# A minibinder against an F420-dependent oxidoreductase

A lysine near the very end of the target chain marks one edge of this site, offering a positive charge on a C-terminal loop. Further in lie a β-strand and nonpolar side chains from neighbouring helices. The target is an F420-dependent oxidoreductase family protein from Actinomycetes, possibly a single domain of it, and the binder has 94 residues. All structures and binding effects described here are predicted by computation, not measured.

Target sequence: MLAALGPKVLKLSAQRSAGAHPYLTTPEHTAGARELVGNSVFLAPEHKVILTDDVDEARRIGRQTVGFYLGLRNYVNNWRRLGFGDDDVRKPGSDKLIDAVVAYGTPDAIAARLNEHLEAGADHVAIQVLGTGSDEELLRTLSGLARPLGLTPKG

Starting binder: GKKKYNLEVEIEDYRDPKGKDVLVLAFKLLDEDGNLVPNSSLIIFNFADPSKVKDIKAKSSGDIVEVTVDIEGLPKLRYRFDAKTGLASVSVVN

In the starting model, the binder's third strand pairs with the target strand running from Val125 to Val129, while its first strand follows the target's tail to that lysine, Lys154. Each step is compared with the reference, the best design so far, which at first is the starting binder. Changes are always made in the binder.

## The paired strands and the target's tail

Step 1 makes Leu42Pro in the third strand, and computed binding goes down. Leu42 rests against the target's Gln128, whereas the proline variant cannot be placed on the target reliably. Proline has no backbone NH and fits poorly in a β-strand, so it probably disturbs the segment where binder Ser41 and Ile43 hydrogen-bond to the target.

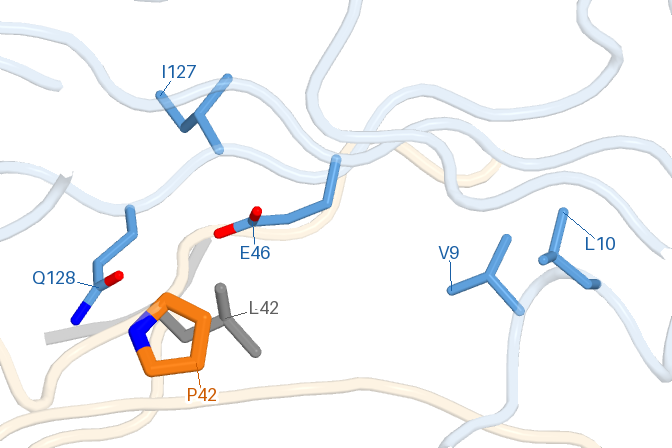
Leu42Pro near target Glu46, Ile127 and Gln128, with the old side chain in gray, the new one in orange and target residues in blue. These views use one predicted model apiece and draw its polar contacts as dashes; the text goes by what most predictions agree on, which may be fewer bonds.

Step 2 combines Tyr14Glu in the first strand with Phe27Leu in the second, and computed binding goes down sharply. Tyr14 lies against target Ala146, Leu151, Thr152 and Pro153, while Phe27 has no lasting contact with the target. The variant yields no trustworthy complex. A carboxylate seems ill-suited to that largely nonpolar patch, though shrinking Phe27 could also affect the binder's fold.

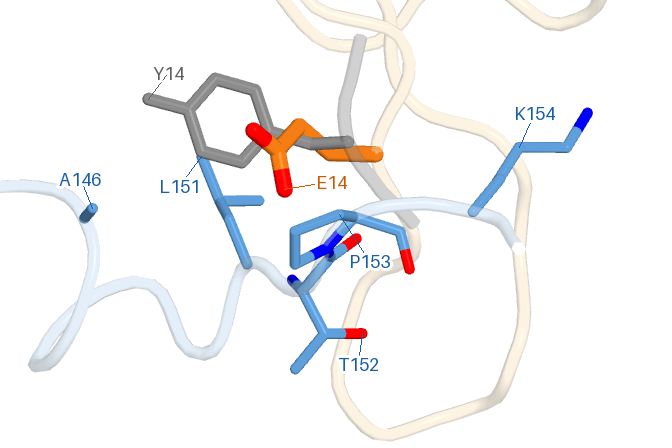
Tyr14Glu beside target Ala146, Leu151, Thr152 and Pro153.

With Tyr5Val, in a loop near the binder's N-terminus, step 3 sends computed binding down. Neither side chain holds a contact with the target, yet the binder shifts. Its Ser41 loses a backbone hydrogen bond to target Val129, and its Glu8 comes near the like-charged target Asp135. The effect is presumably indirect.

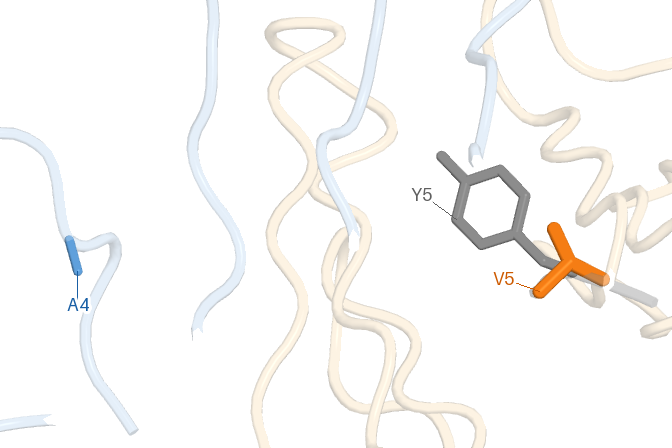
Tyr5Val, shown with target Ala4.

Step 4 pairs Leu42Thr with Tyr79Phe in the sixth strand, and computed binding goes down. Leu42 touches target Gln128 in the reference and Tyr79 makes no consistent contact, but the variant's placement is too uncertain to interpret. Either the more polar residue at 42 or the missing hydroxyl at 79 could be responsible.

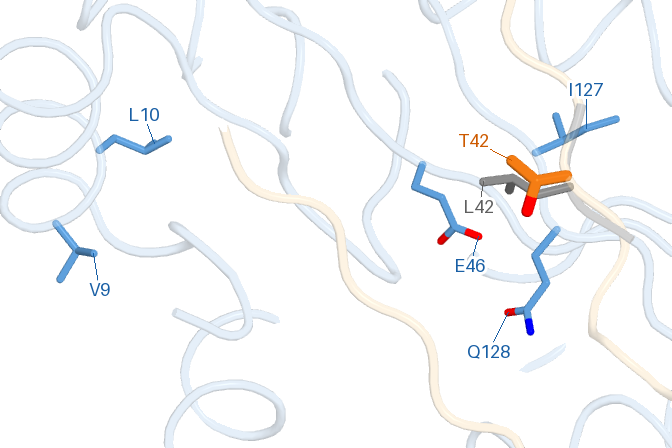
Leu42Thr near target Glu46, Ile127 and Gln128.

Arg15Asn in the first strand and Leu74Asn in a loop, made together in step 5, leave computed binding about level. Asn15 keeps the backbone hydrogen bond to target Thr152 and removes a positive charge from beside target Lys154. Asn74 still touches target Phe42. Relieved repulsion might offset poorer nonpolar packing, or both changes might matter little. Neither is kept.

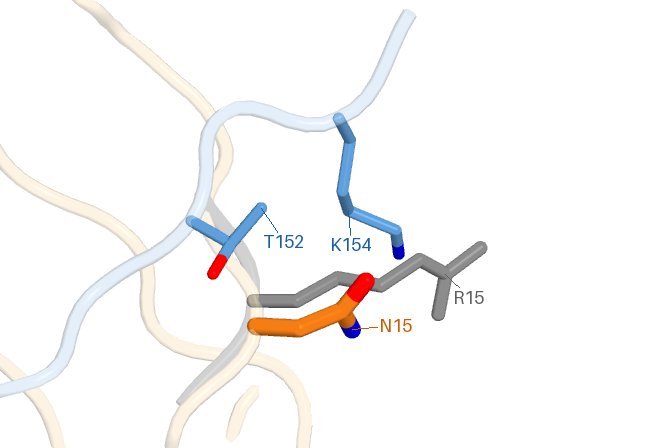
Arg15Asn beside target Thr152 and Lys154.

In step 6, Phe81His in the sixth strand brings computed binding down. Phe81 only grazes target Gln128, and histidine makes no persistent contact. So small a difference hardly explains the result; the phenylalanine may help support the binder's own structure.

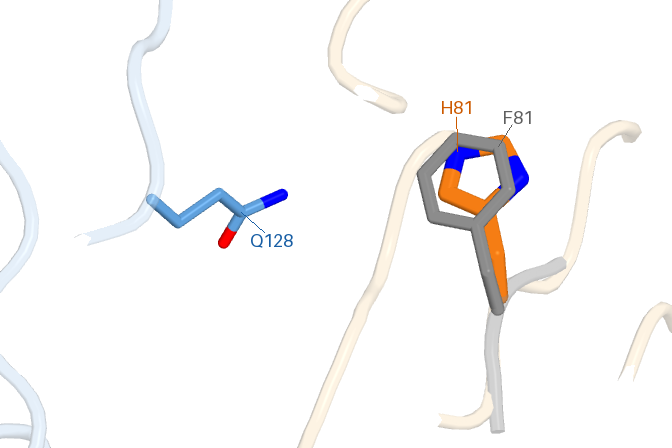
Phe81His near target Gln128.

Step 7 introduces Tyr14Gln along with Asp21Glu in the second strand, and computed binding goes down a long way. The reference has Tyr14 against the target's tail and Asp21 in a salt bridge with target Lys154; the variant has no dependable binding geometry. Since glutamate preserves the charge, suspicion falls on the lost ring, although the two changes are not separated.

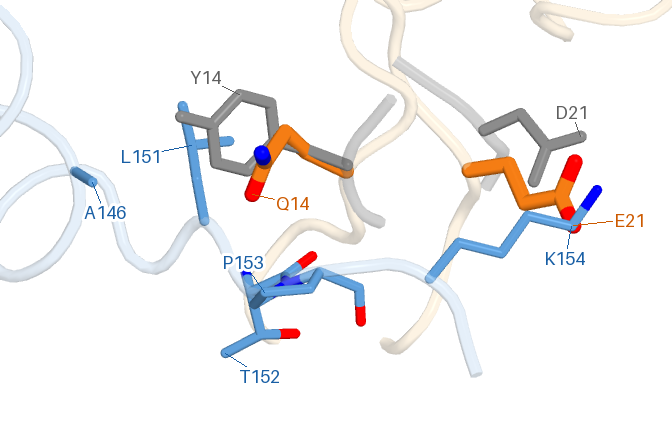
Tyr14Gln and Asp21Glu with target Ala146, Leu151, Pro153 and Lys154.

Computed binding goes down with Asn39Tyr, the loop change of step 8. Asn39 touches target Leu130 and hydrogen-bonds to the backbone of target Gly131. Tyrosine loses these contacts and keeps only the backbone bond to target Gln128. The binder also shifts, and its Ser41 lets go of target Val129. A compact amide appears to suit this loop better than a bulky ring.

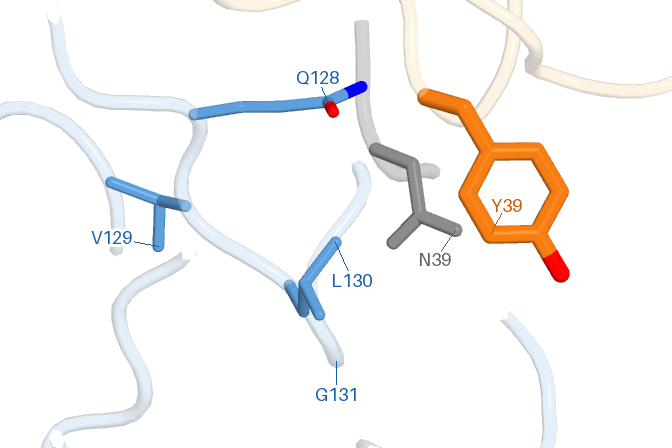
Asn39Tyr beside target Gln128, Val129, Leu130 and Gly131.

Step 9, Ile43Val in the third strand, leaves computed binding essentially unchanged. Like isoleucine, valine pairs its backbone with target Ile127 and nestles against that side chain and target Leu142. Both residues are β-branched and hydrophobic, and the extra carbon seems dispensable. The reference keeps Ile43.

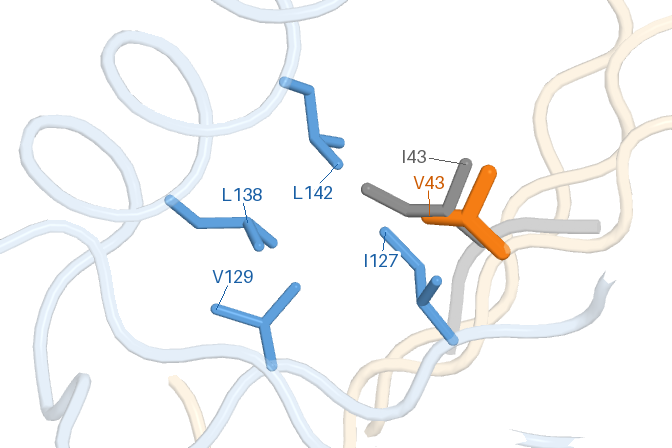
Ile43Val among target Ile127, Val129, Leu138 and Leu142.

Asp21Trp follows in step 10, and computed binding goes down. Tryptophan still lies against target Lys154 but cannot form the aspartate's salt bridge. New contacts from binder Ala88 to target Lys48 and Gln128 do not make up the difference, suggesting that the charge pairing is useful.

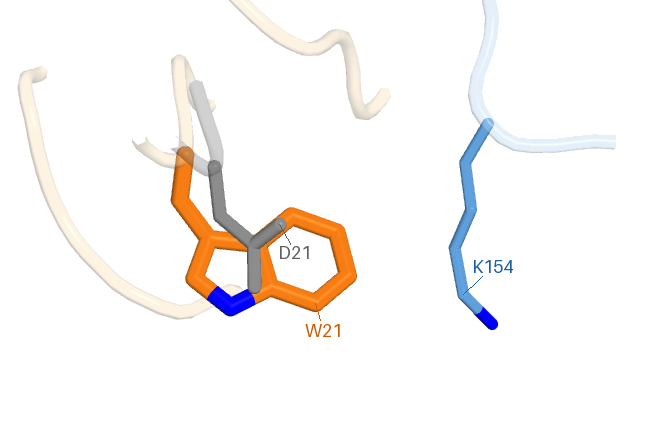
Asp21Trp beside target Lys154.

## The binder's seventh strand

Step 11 makes Ser89Glu, and computed binding goes up. Glutamate touches target Tyr23 just as serine does, with no new salt bridge. Elsewhere, binder Phe45 gains contact with target Leu145 and loses a backbone hydrogen bond to target His124. These contacts offer no clear explanation for the gain. The variant becomes the reference.

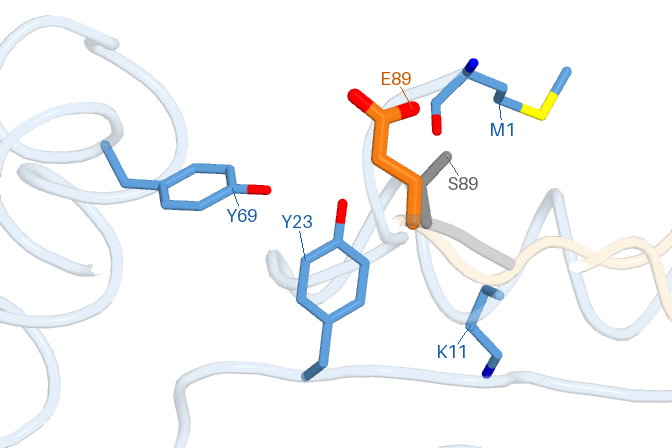
Ser89Glu with target Met1, Lys11, Tyr23 and Tyr69.

Next door, step 12 makes Ala88Leu, and computed binding goes up substantially. Alanine only brushes target Tyr23, Lys48, Tyr69 and Gln128, whereas leucine sits firmly against Gln128. Binder Tyr79 now hydrogen-bonds to target His21, and binder Val90 meets target Tyr23 as Glu89 leaves it. The larger side chain plausibly fills spare room and settles this part of the sheet. Leu88 joins Glu89 in the reference.

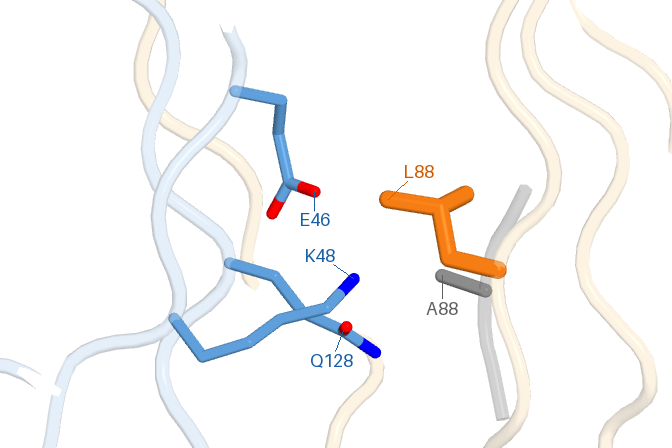
Ala88Leu near target Glu46, Lys48 and Gln128.

At the same position, Leu88Tyr in step 13 takes computed binding steeply down. Tyrosine keeps the contact with target Gln128 and reaches target Glu46, but binder Phe47 loses its hold on target Asp123 and Leu151, and binder Ser41 no longer nestles against target Val129. If alanine underfills this space, the long, rigid tyrosine may overfill it and strain the rest of the interface.

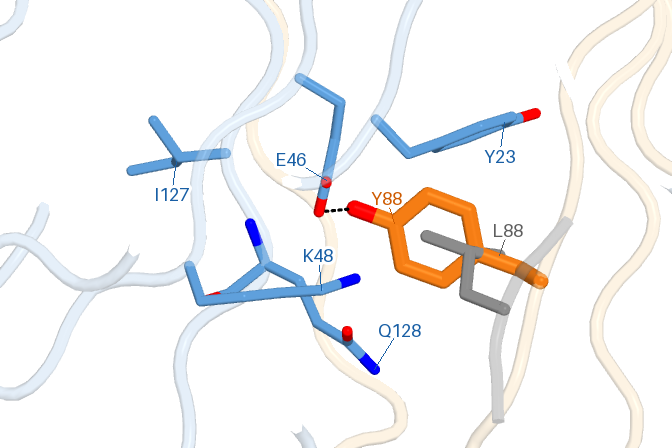
Leu88Tyr among target Tyr23, Glu46, Lys48 and Gln128.

## Around target His124 and Leu151

Step 14 makes Asn46Gln and Phe47Gln where the third strand turns into a loop, and computed binding goes far down. Asn46 is only loosely in touch with target Asp123 and His124; Gln46 hydrogen-bonds to His124 and reaches target Phe42. Gln47, however, gives up the phenylalanine's contacts with target Leu118 and Leu151 and its backbone bond to Asp123. Losing that hydrophobic anchor is a likely cost, though position 46 may contribute.

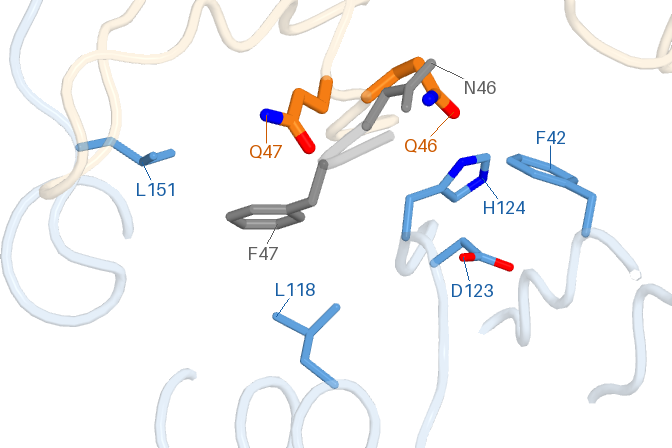
Asn46Gln and Phe47Gln with target Phe42, Leu118, Asp123, His124 and Leu151.

In step 15, Asn46Thr comes with Gly86Gln in the seventh strand, and computed binding goes down markedly. Thr46 gains a hydrogen bond to target His124, and Gln86 retains the glycine's backbone bond to target Gln128. Binder Phe47, though unchanged, loses target Leu118 and its backbone bond to Asp123. Asparagine and glycine both tolerate unusual backbone angles, so either replacement might distort the binder.

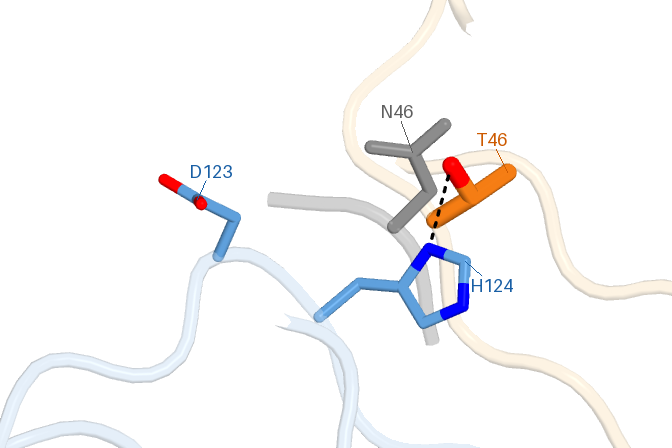
Asn46Thr beside target Asp123 and His124.

Step 16 combines Leu42Val and Ile44Phe in the third strand, and computed binding goes up. Position 42 is by now marginal to the interface, with leucine skimming target Ala126, Ile127 and Gln128 and valine only Ile127. Ile44 touches target His124, and Phe44 extends that contact to Ala126. Binder Phe47 trades its backbone bond to target Asp123 for one to His124 and loses target Leu151. The ring's broader coverage is a plausible source of the gain, but valine may share the credit. Both changes enter the reference.

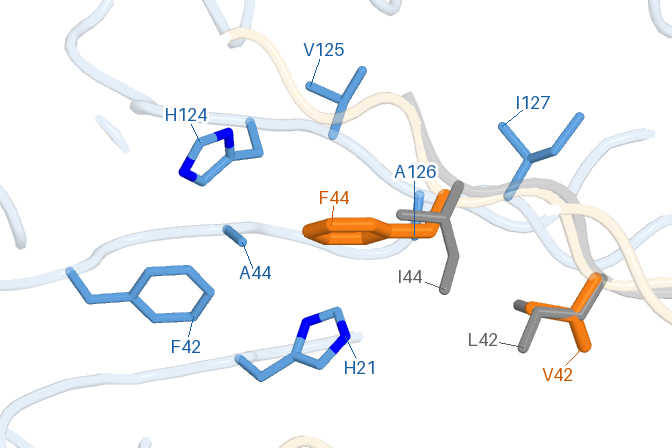
Ile44Phe and Leu42Val along target His124, Val125, Ala126 and Ile127.

Computed binding goes down heavily in step 17, with Tyr14His. Histidine still meets target Leu151, Thr152 and Pro153 but no longer reaches Ala146. Further away, binder Phe47 and Leu74 lose contacts with target His124. Taken with the glutamate and glutamine variants, this suggests that the patch needs a larger, less polar side chain than any of them supplies.

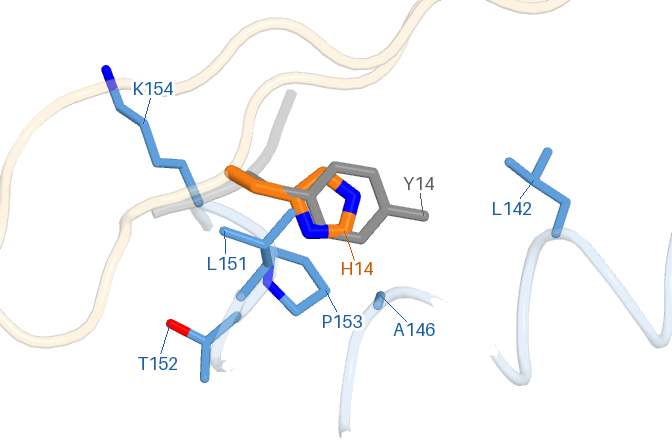
Tyr14His with target Ala146, Leu151, Thr152 and Pro153.

Step 18 makes Phe47Leu, and computed binding goes down. Leucine preserves the backbone hydrogen bond to target His124 but loses contact with target Leu118, as the glutamine did earlier. Hydrophobicity alone appears insufficient here without the reach of the phenyl ring.

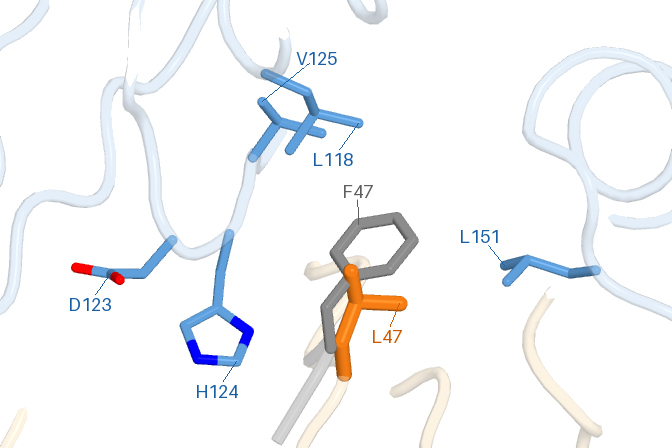
Phe47Leu near target Leu118, Asp123, His124 and Leu151.

## The whole interface

The best design is the reference from step 16, carrying Leu42Val, Ile44Phe, Ala88Leu and Ser89Glu. Its computed binding is far above that of the starting binder, and its interface is modelled with confidence.

Final binder: GKKKYNLEVEIEDYRDPKGKDVLVLAFKLLDEDGNLVPNSSVIFFNFADPSKVKDIKAKSSGDIVEVTVDIEGLPKLRYRFDAKTGLLEVSVVN

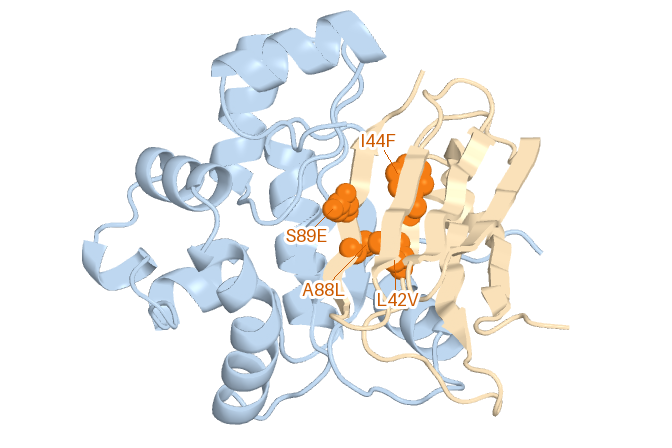
The final complex, with the target in pale blue, the binder in pale orange and side chains that differ from the start as orange spheres.

The predictions favor a binder that pairs its backbone with the target's Val125 to Val129 strand through positions 41, 43 and 45, with hydrophobic side chains at 43 and 45. Isoleucine and valine both serve at 43. The compact Asn39 secures one end of this pairing and Phe47, reaching target Leu118, the other. Phe44 over target His124 and Ala126 is favored in combination with Val42.

At the target's tail, the predictions favor tyrosine at binder position 14 and aspartate at 21, opposite Lys154. In the seventh strand, they prefer a medium-sized aliphatic residue at 88, against target Gln128, and glutamate at 89 for reasons that remain unclear.

They disfavor proline at 42, smaller polar residues at 14, a shorter or polar residue at 47, and bulky rings at 21, 39 or 88. Binder Tyr5 and Phe81 are best retained despite having little or no contact with the target, and Asn46 and Gly86 are safer left alone, although neither was changed by itself.